# A helical minibinder on the sheet of a SnoaL-like protein

The surface covered in this study is made mostly of β-strands, with a few adjoining loop residues, and mixes hydrophobic, polar and charged side chains. It belongs to a SnoaL-like domain-containing protein from Alteromonadaceae. The binder is an 84-residue minibinder with two helices.

Target sequence: MSSLSQLFFDDYARAYEQYDARAVADMYFVPAVIMSDERKNVYTTPEAIAEVIDDLMDRLQSIGAALCEAEVCQTMRLSENIMFSNVKWTFKNVQEQKLFSCFVSYTLQSEGESLKIIVSVIDDEERELERLLFTTA

Starting binder sequence: MDDDDDDEEDEEDEEFEELTERMMRQYSKYLKYADELFDEVAEKKDDDDDEEVEAILEFLEVIAQKFRLAKRKLERQLKRQRRR

Co-folded model of the target and the binder:
């Protein structure tokens, strides 16, 4: 049953579409780990997470991203309160043309009736995200 | 309910095995990243924030254990597939 994980990432996607960095940061546990091939950091405050997300949102806005779609491809329960989810993200412009896709793996922790992200790992094997978002420098 | 002729069945088994092995390589990479982050945080211990640093190190050990568990589940899936 992947509906809980899909609902969580649907809400995550809506917050990205609204460019609401604080709403996204509130979906993270503190501390949290965010990793990619190029960067690995532990974030110990909600403000640090929101700032990273706001920076990413600025870059998404600069390429015209308007729509954000999440597809949970795989999920595994590791314990009563811990799940992994592998999510395919697709970003589109206002004409609904695909800008890029990438995969992100998440470790989620249950807190009562809600989920929080403890770890995210960005998997950008084709380097699409890096080329698209970071080539203007 | 896939149609399982011999040629397509062999290709599907190879695709499933390849995906599973790729996922196992990804979790190995995640373990390597977690170890590197652990070492970076442990070096900051010289800055006299021992309680906070120790809590973060403990958290990273928990994360590494979860990645090992994910690898084990993938290994089980691969063994089941090969036994059929």
């Amino acid at each position: 049953m992947s509906s809980l994980s899909q609902l969580f990432f649907d809400d995550y996607a809506r917050a990205y579409e609204q460019y609401d960095a604080r709403a996204v940061a509130d979906m993270y546990f503190v501390p949290a780990v965010i990793m990619s091939d190029e960067r690995k950091n532990v974030y110990t405050t909600p403000e640090a997470i929101a700032e990273v997300i706001d920076d990413l949102m600025d870059r998404l806005q600069s390429i015209g991203a308007a729509l954000c779609e999440a597809e949970v491809c795989q999920t595994m329960r590791l314990s009563e309160n811990i799940m992994f989810s592998n999510v395919k993200w697709t970003f589109k412009n206002v004409q609904e043309q695909k800008l890029f896709s990438c995969f992100v793996s998440y470790t989620l922790q249950s807190e009562g009736e809600s989920l929080k992200i403890i770890v995210s790992v960005i998997d950008d094997e084709e380097r699409e995200l890096e080329r698209l978002l970071f080539t203007t420098a | 309910m896939d149609d399982d002729d011999d040629d397509e069945e062999d290709e599907e088994d190879e695709e499933f095995e390849e995906l599973t092995e790729r996922m196992m390589r990804q979790y190995s990479k995640y373990l390597k990243y977690a170890d590197e982050l652990f070492d970076e945080v442990a070096e900051k211990k010289d800055d006299d924030d021992d309680e906070e640093v120790e809590a973060i190190l403990e958290f990273l050990e928990v994360i590494a254990q979860k990645f090992r568990l994910a690898k084990r589940k993938l290994e089980r899936q691969l063994k089941r597939q090969r036994r059929r």

All structures here are computer models, and every effect on binding is predicted from them rather than measured. Each variant carries mutations in the binder, and is made from and compared with the best design so far.

## The binder's two helices

The first variant changes leucine 60 to arginine and leucine 69 to lysine, and is predicted to bind worse. Both mutations put positive charges in place of hydrophobic side chains on helix 2. Neither this variant nor the starting design can be placed reliably on the target, so contacts cannot explain the difference.

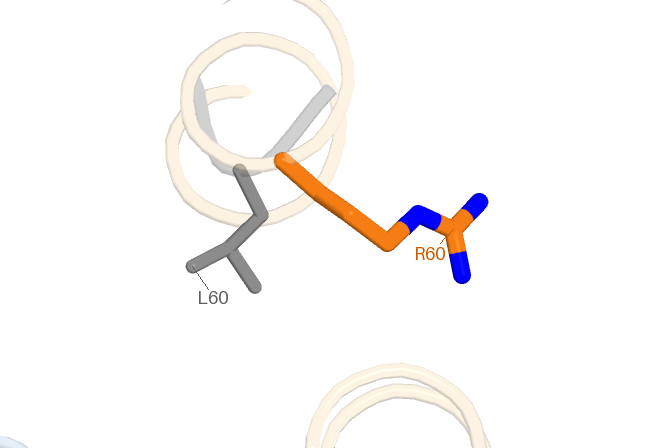
Leucine 60 to arginine, with the old binder laid onto the new pose, the old side chain gray and the new one orange; target residues, blue in close-ups, are too distant to appear here. The close-ups each come from a single predicted structure, whose polar contacts are dashed; the discussion ignores those that don't recur across predictions.

Changing isoleucine 63 to phenylalanine and leucine 69 to alanine is predicted to be tolerated, without benefit. Helix 2 gains bulk at one position and loses it at another, and the binder's placement remains uncertain.

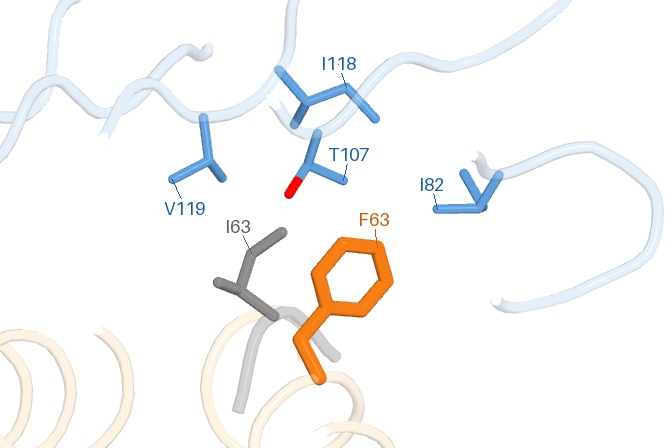
Isoleucine 63 to phenylalanine, beside target Ile82, Thr107, Ile118 and Val119.

Leucine 69 to aspartate, on its own, leaves predicted binding about the same. With no dependable model of the complex, this says little about whether a formed interface would accept the negative charge.

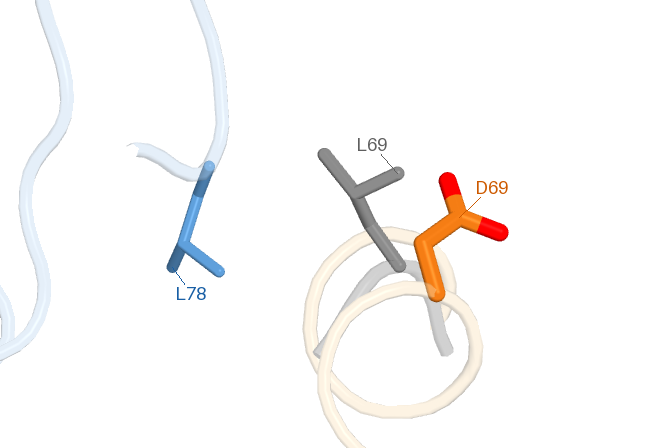
Leucine 69 to aspartate, near target Leu78.

Together, arginine 22 to tryptophan, tyrosine 30 to methionine and isoleucine 63 to tryptophan are computed to be unfavorable. Large aromatic rings can bury much surface, but adding them to both helices yields no well-defined complex here.

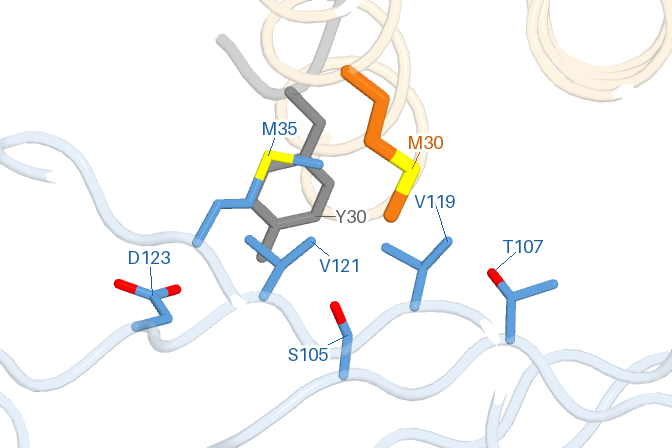
Tyrosine 30 to methionine, with target residues including Met35, Ser105 and Val121.

For methionine 23 to glutamate, leucine 37 to threonine and phenylalanine 59 to isoleucine, the predicted effect is neutral. The binder gives up hydrophobic surface, and how it meets the target is still unresolved.

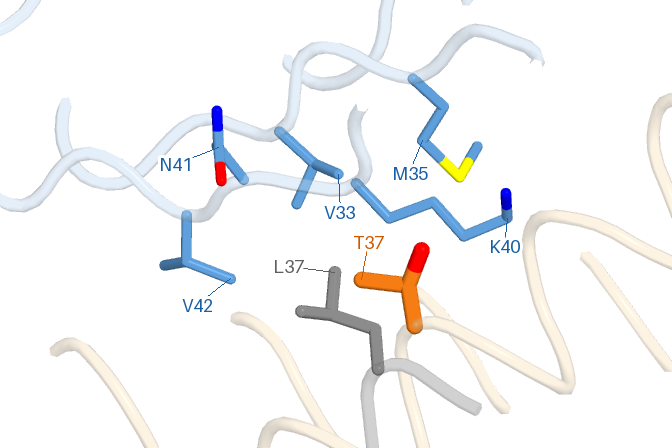
Leucine 37 to threonine, among target Val33, Met35, Lys40, Asn41 and Val42.

A variant combining arginine 22 to glutamate, tyrosine 30 to lysine and glutamate 40 to tyrosine is predicted to bind worse. It rearranges the charges along helix 1, but offers no trustworthy contacts from which to assign a cause.

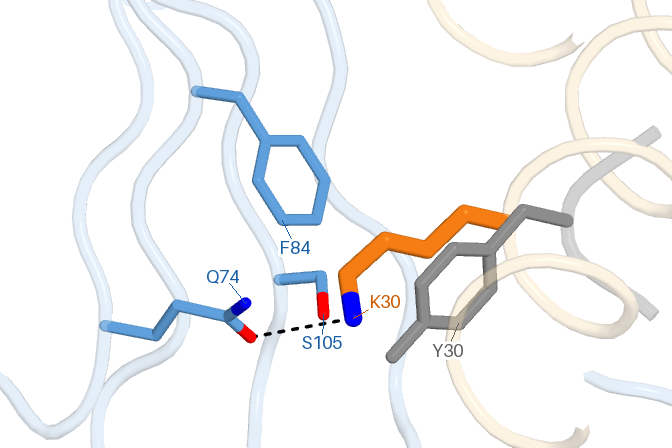
Tyrosine 30 to lysine, with the old binder laid onto the new pose, near target Gln74, Phe84 and Ser105.

Alanine 70 to glycine makes little difference to predicted binding. Glycine removes a methyl group and generally loosens a helix, though any consequence for this ill-defined interface is unclear.

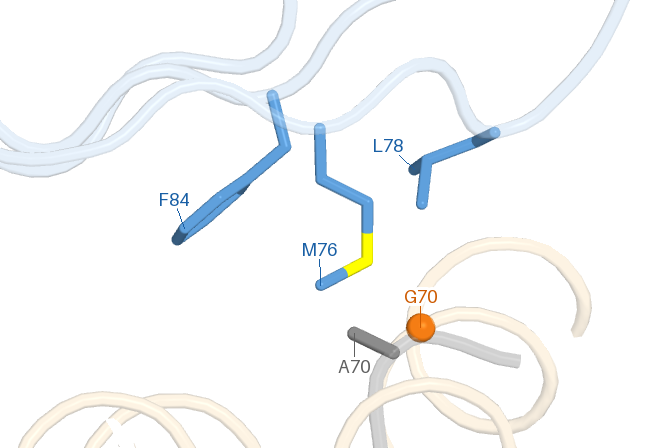
Alanine 70 to glycine, facing target Met76, Leu78 and Phe84.

The pairing of glutamate 40 to serine with phenylalanine 67 to aspartate is predicted to be damaging. Trading an aromatic ring for a charge may remove useful hydrophobic surface, but the models are too uncertain to confirm it.

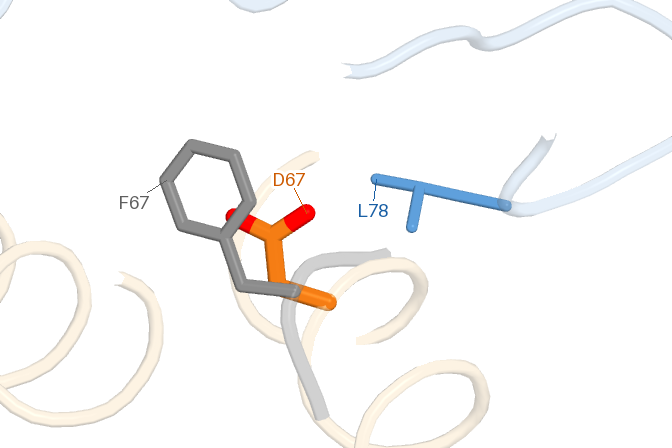
Phenylalanine 67 to aspartate, with the old binder laid onto the new pose, near target Leu78.

With tyrosine 30 to asparagine and phenylalanine 59 to asparagine, the predicted effect is negative. Each helix loses a ring to a small amide, again without a reliable placement. The starting sequence remains the best design so far.

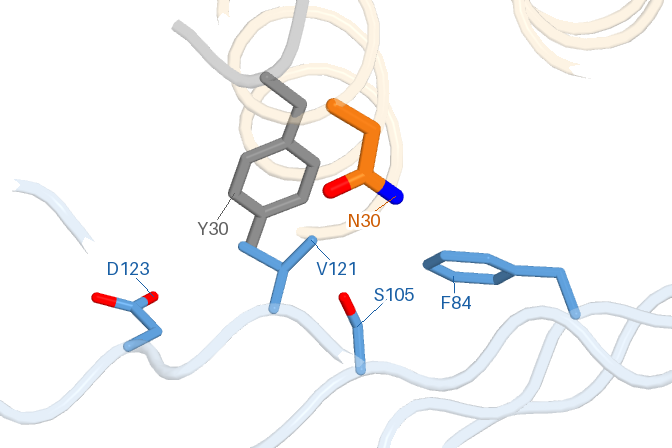
Tyrosine 30 to asparagine, with target Phe84, Ser105, Val121 and Asp123.

## The strands bearing target Ser105 and Leu78

Glutamine 26 to asparagine is predicted to be advantageous. The binder now takes a defined position, in which its Asn26, on helix 1, rests against target Ser105 and hydrogen bonds to it. The amide is retained on a side chain shorter by one methylene, which may let the helix settle closer to the sheet. This mutation is carried forward.

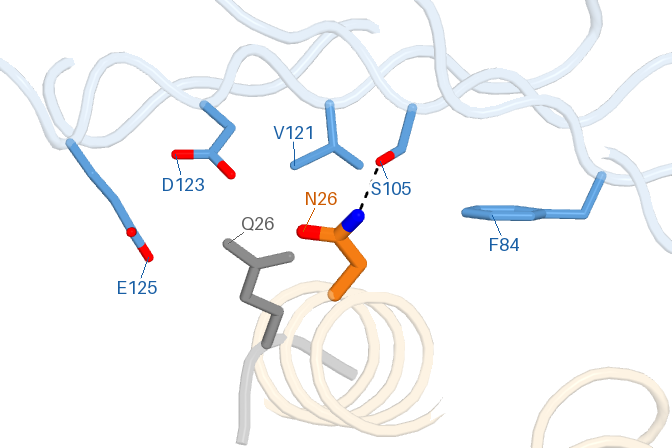
Glutamine 26 to asparagine, among target Phe84, Ser105, Val121, Asp123 and Glu125.

A variant with lysine 66 to arginine and lysine 73 to proline is predicted to bind far worse. Beforehand, binder Lys66 only grazes target Ser79 and Ile82, and binder Lys73 brushes target Leu78. Afterward, the defined placement is lost. Such light contacts seem insufficient to explain this, and proline disrupting helix 2 is the likelier cause, although it is not tested alone.

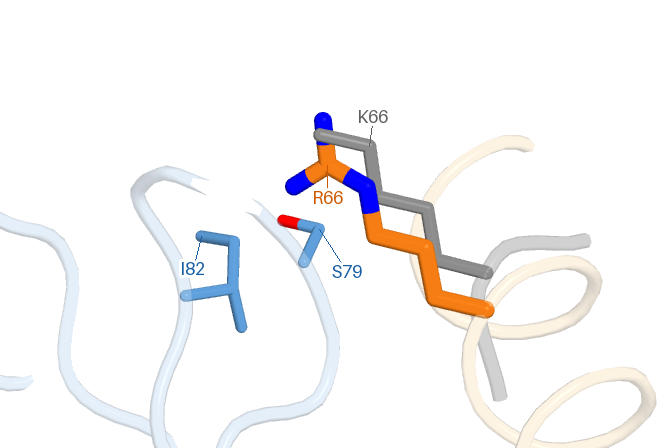
Lysine 66 to arginine, beside target Ser79 and Ile82.

Glutamate 15 to arginine with alanine 70 to leucine is computed to be favorable. On helix 1, Glu15 has no lasting target contact, whereas Arg15 forms a salt bridge with target Glu71. On helix 2, Ala70 touches target Leu78, while the larger Leu70 reaches target Met76 and Phe84. Binder Arg22 and Tyr27 also gain packing, though binder Glu36 leaves target Lys40. Charge pairing and fuller hydrophobic contact may both contribute, and both mutations are kept.

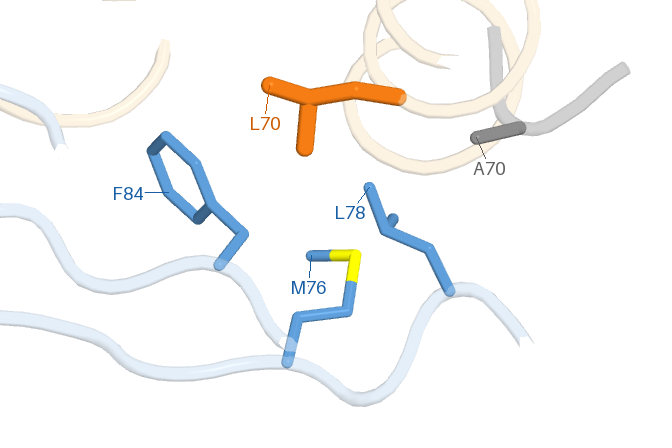
Alanine 70 to leucine, facing target Met76, Leu78 and Phe84.

## The surfaces around target Asp37 and Gln74

Changing lysine 29 to tyrosine and leucine 70 to tyrosine is predicted to be tolerated, with no net gain. Binder Lys29 forms a salt bridge with target Asp37. Its replacement instead lies against target Met35, Lys40 and Val121, and hydrogen bonds to that lysine and the backbone of target Ser36. Binder Tyr70 meets target Leu78 and Ile82 in place of Met76 and Phe84.

The binder also shifts, gaining contact with target Pro31 and Val42, while its Arg22 loses target Phe103 and the salt bridge to Asp123. Gains and losses appear to cancel, and neither mutation is retained.

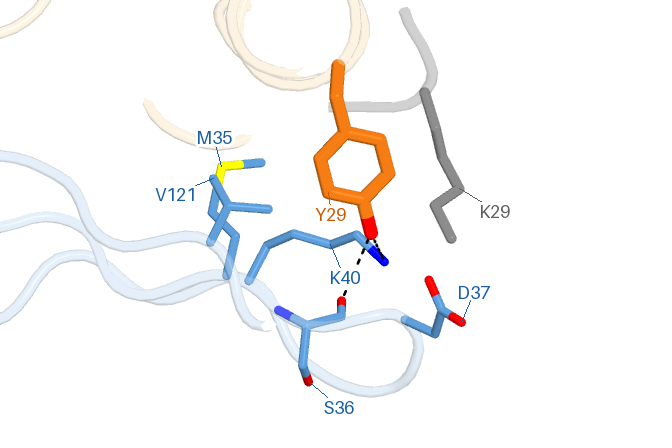
Lysine 29 to tyrosine, with target Met35, Ser36, Asp37, Lys40 and Val121.

The predicted effect of tyrosine 33 to aspartate is negative. Either side chain at this helix 1 position touches target Met35 and Lys40, but binder Tyr30 loses its own contact with Met35. A short carboxylate probably covers the methionine less well than a ring, and may be repelled by nearby target Asp37.

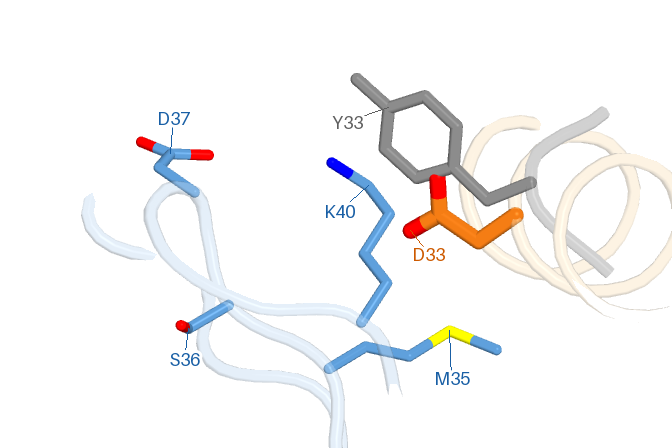
Tyrosine 33 to aspartate, beside target Met35, Ser36, Asp37 and Lys40.

With phenylalanine 16 to methionine and methionine 23 to asparagine, both on helix 1, the design is predicted to bind far better. Binder position 16 stays peripheral, skimming target Gln74 before and both Cys73 and Gln74 after. Binder Met23 only brushes target Gln74, Phe84 and Asn86, whereas Asn23 hydrogen bonds to that glutamine and asparagine.

Amides can both donate and accept hydrogen bonds, so this match plausibly helps, though the two mutations are not separated. Elsewhere, binder Tyr33 gains a hydrogen bond to target Asp37, and some packing on target Asp123 and Met35 is lost. This becomes the best design so far.

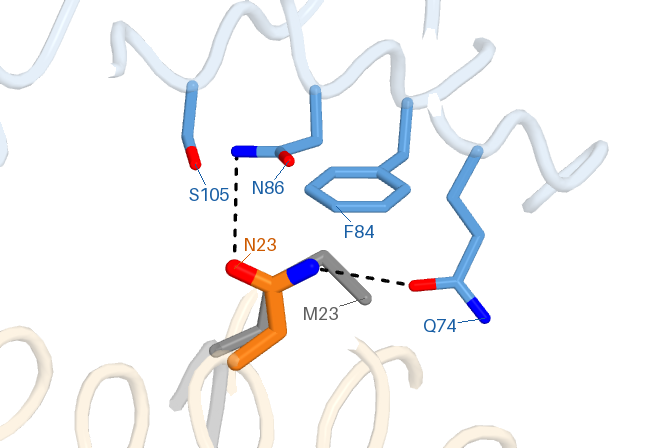
Methionine 23 to asparagine, among target Gln74, Phe84, Asn86 and Ser105.

## The hydrophobic stretch from target Val42 to Val119

The combination of leucine 37 to isoleucine, phenylalanine 59 to tryptophan and leucine 69 to histidine is computed to be strongly unfavorable. Binder Leu37 contacts target Val33, Lys40, Asn41 and Val42, of which isoleucine keeps only Lys40. Binder Phe59 nestles among target Pro31, Ala32, Val33 and Ile118, of which tryptophan keeps only Pro31. Binder His69 scarcely reaches target Leu78, where leucine sits firmly. Packing thins at every mutated site, suggesting that shape matters as well as hydrophobicity.

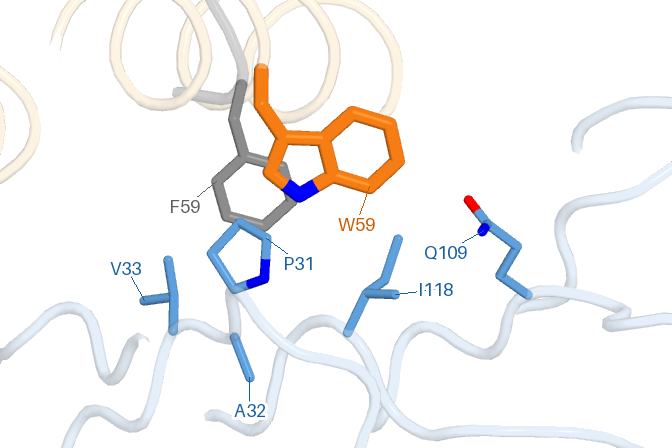
Phenylalanine 59 to tryptophan, with target Pro31, Ala32, Val33, Gln109 and Ile118.

Leucine 37 to tyrosine, alone, is predicted to be severely damaging. Of the leucine's target partners, only Val42 remains. A turn away on helix 1, binder Tyr33 loses target Met35 and Asp37, although binder Asn26, Tyr27 and Tyr30 gain packing. The long, flat ring probably fits poorly and displaces this part of the helix.

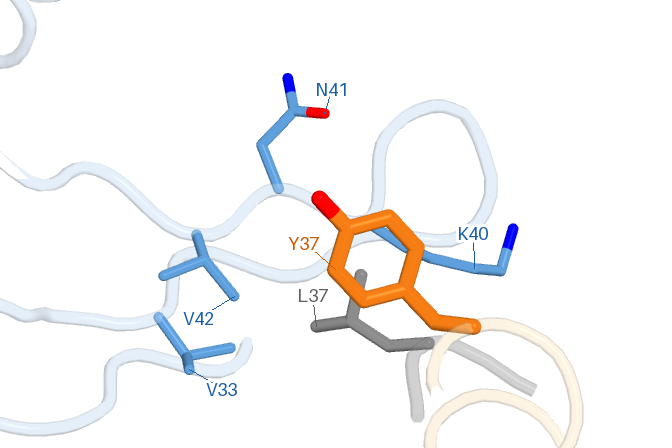
Leucine 37 to tyrosine, beside target Val33, Lys40, Asn41 and Val42.

For leucine 60 to valine with glutamine 77 to valine, the predicted effect is strongly negative. Binder Leu60 lies against target Val42 and binder Gln77 against target Met76, but neither valine maintains a target contact. The salt bridge from binder Glu40 to target Lys40 also disappears. Valine seems too short at these sites, and its branching near the backbone may weaken helix 2.

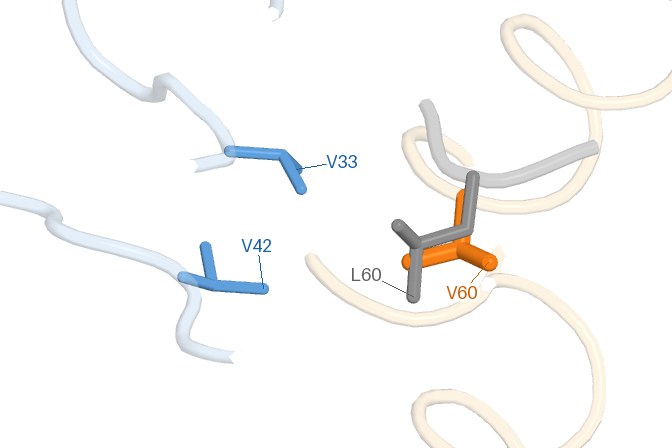
Leucine 60 to valine, near target Val33 and Val42.

A variant carrying leucine 19 to isoleucine, arginine 25 to methionine and phenylalanine 67 to tryptophan is predicted to bind better. On helix 2, Phe67 rests on target Val119. Tryptophan keeps that contact, extends to target Val121 and hydrogen bonds to target Thr107, so the indole appears suited to a hydrophobic patch bordered by a hydroxyl.

On helix 1, position 19 keeps target Cys73 and exchanges Phe103 for Gln74. Position 25 gives up its salt bridge to target Glu125 without finding a new partner, and binder Arg22 loses one to target Glu126. Trp67 may outweigh these losses, but its share is not isolated. All three mutations are kept.

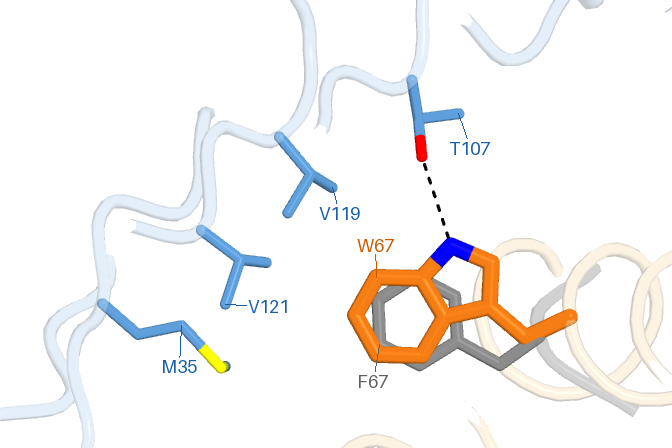
Phenylalanine 67 to tryptophan, among target Met35, Thr107, Val119 and Val121.

## The whole interface

This last variant is the best design overall. It has a well-defined modelled interface and is predicted to bind far better than the start, from which it differs by Arg15, Met16, Ile19, Asn23, Met25, Asn26, Trp67 and Leu70.

Final binder sequence: MDDDDDDEEDEEDERMEEITERNMMNYSKYLKYADELFDEVAEKKDDDDDEEVEAILEFLEVIAQKWRLLKRKLERQLKRQRRR

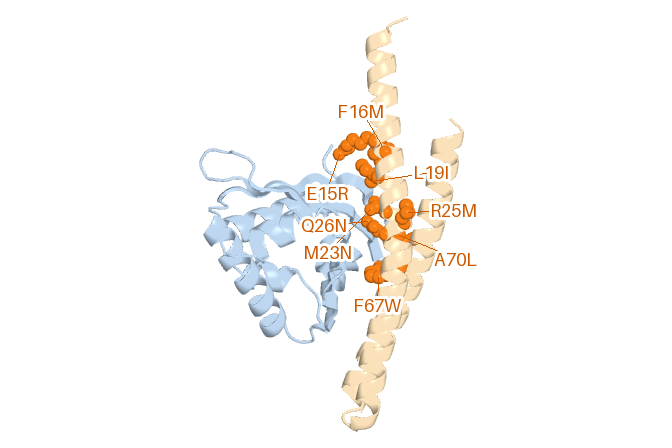
The final complex, with the target pale blue, the binder pale orange and side chains that differ from the start as orange spheres.

Along helix 1, the predictions favor polar groups matched to the sheet. Short amides suit binder positions 23 and 26: in the final model, Asn23 hydrogen bonds to target Gln74, and Asn26 now does so to target Asp123. Positive charges at binder positions 15, 22 and 29 pair with target Glu71, Asp123 and Asp37, respectively. Binder Tyr27, Tyr30 and Tyr33 supply aromatic cover over target Phe84, Val121 and Met35.

Elsewhere, the predictions favor hydrophobic side chains of particular shapes. These are leucines at binder positions 37 and 60 near target Val42, phenylalanine at 59 beside target Pro31 and Ile118, tryptophan at 67 over target Val119, and leucines at 69 and 70 against target Leu78. Several of these preferences rest on mutations made together.

The predictions argue against tyrosine at binder position 37 and aspartate at 33. Less directly, they disfavor proline within helix 2, a larger ring at 59, and side chains at 60 and 77 that are too short to reach the target.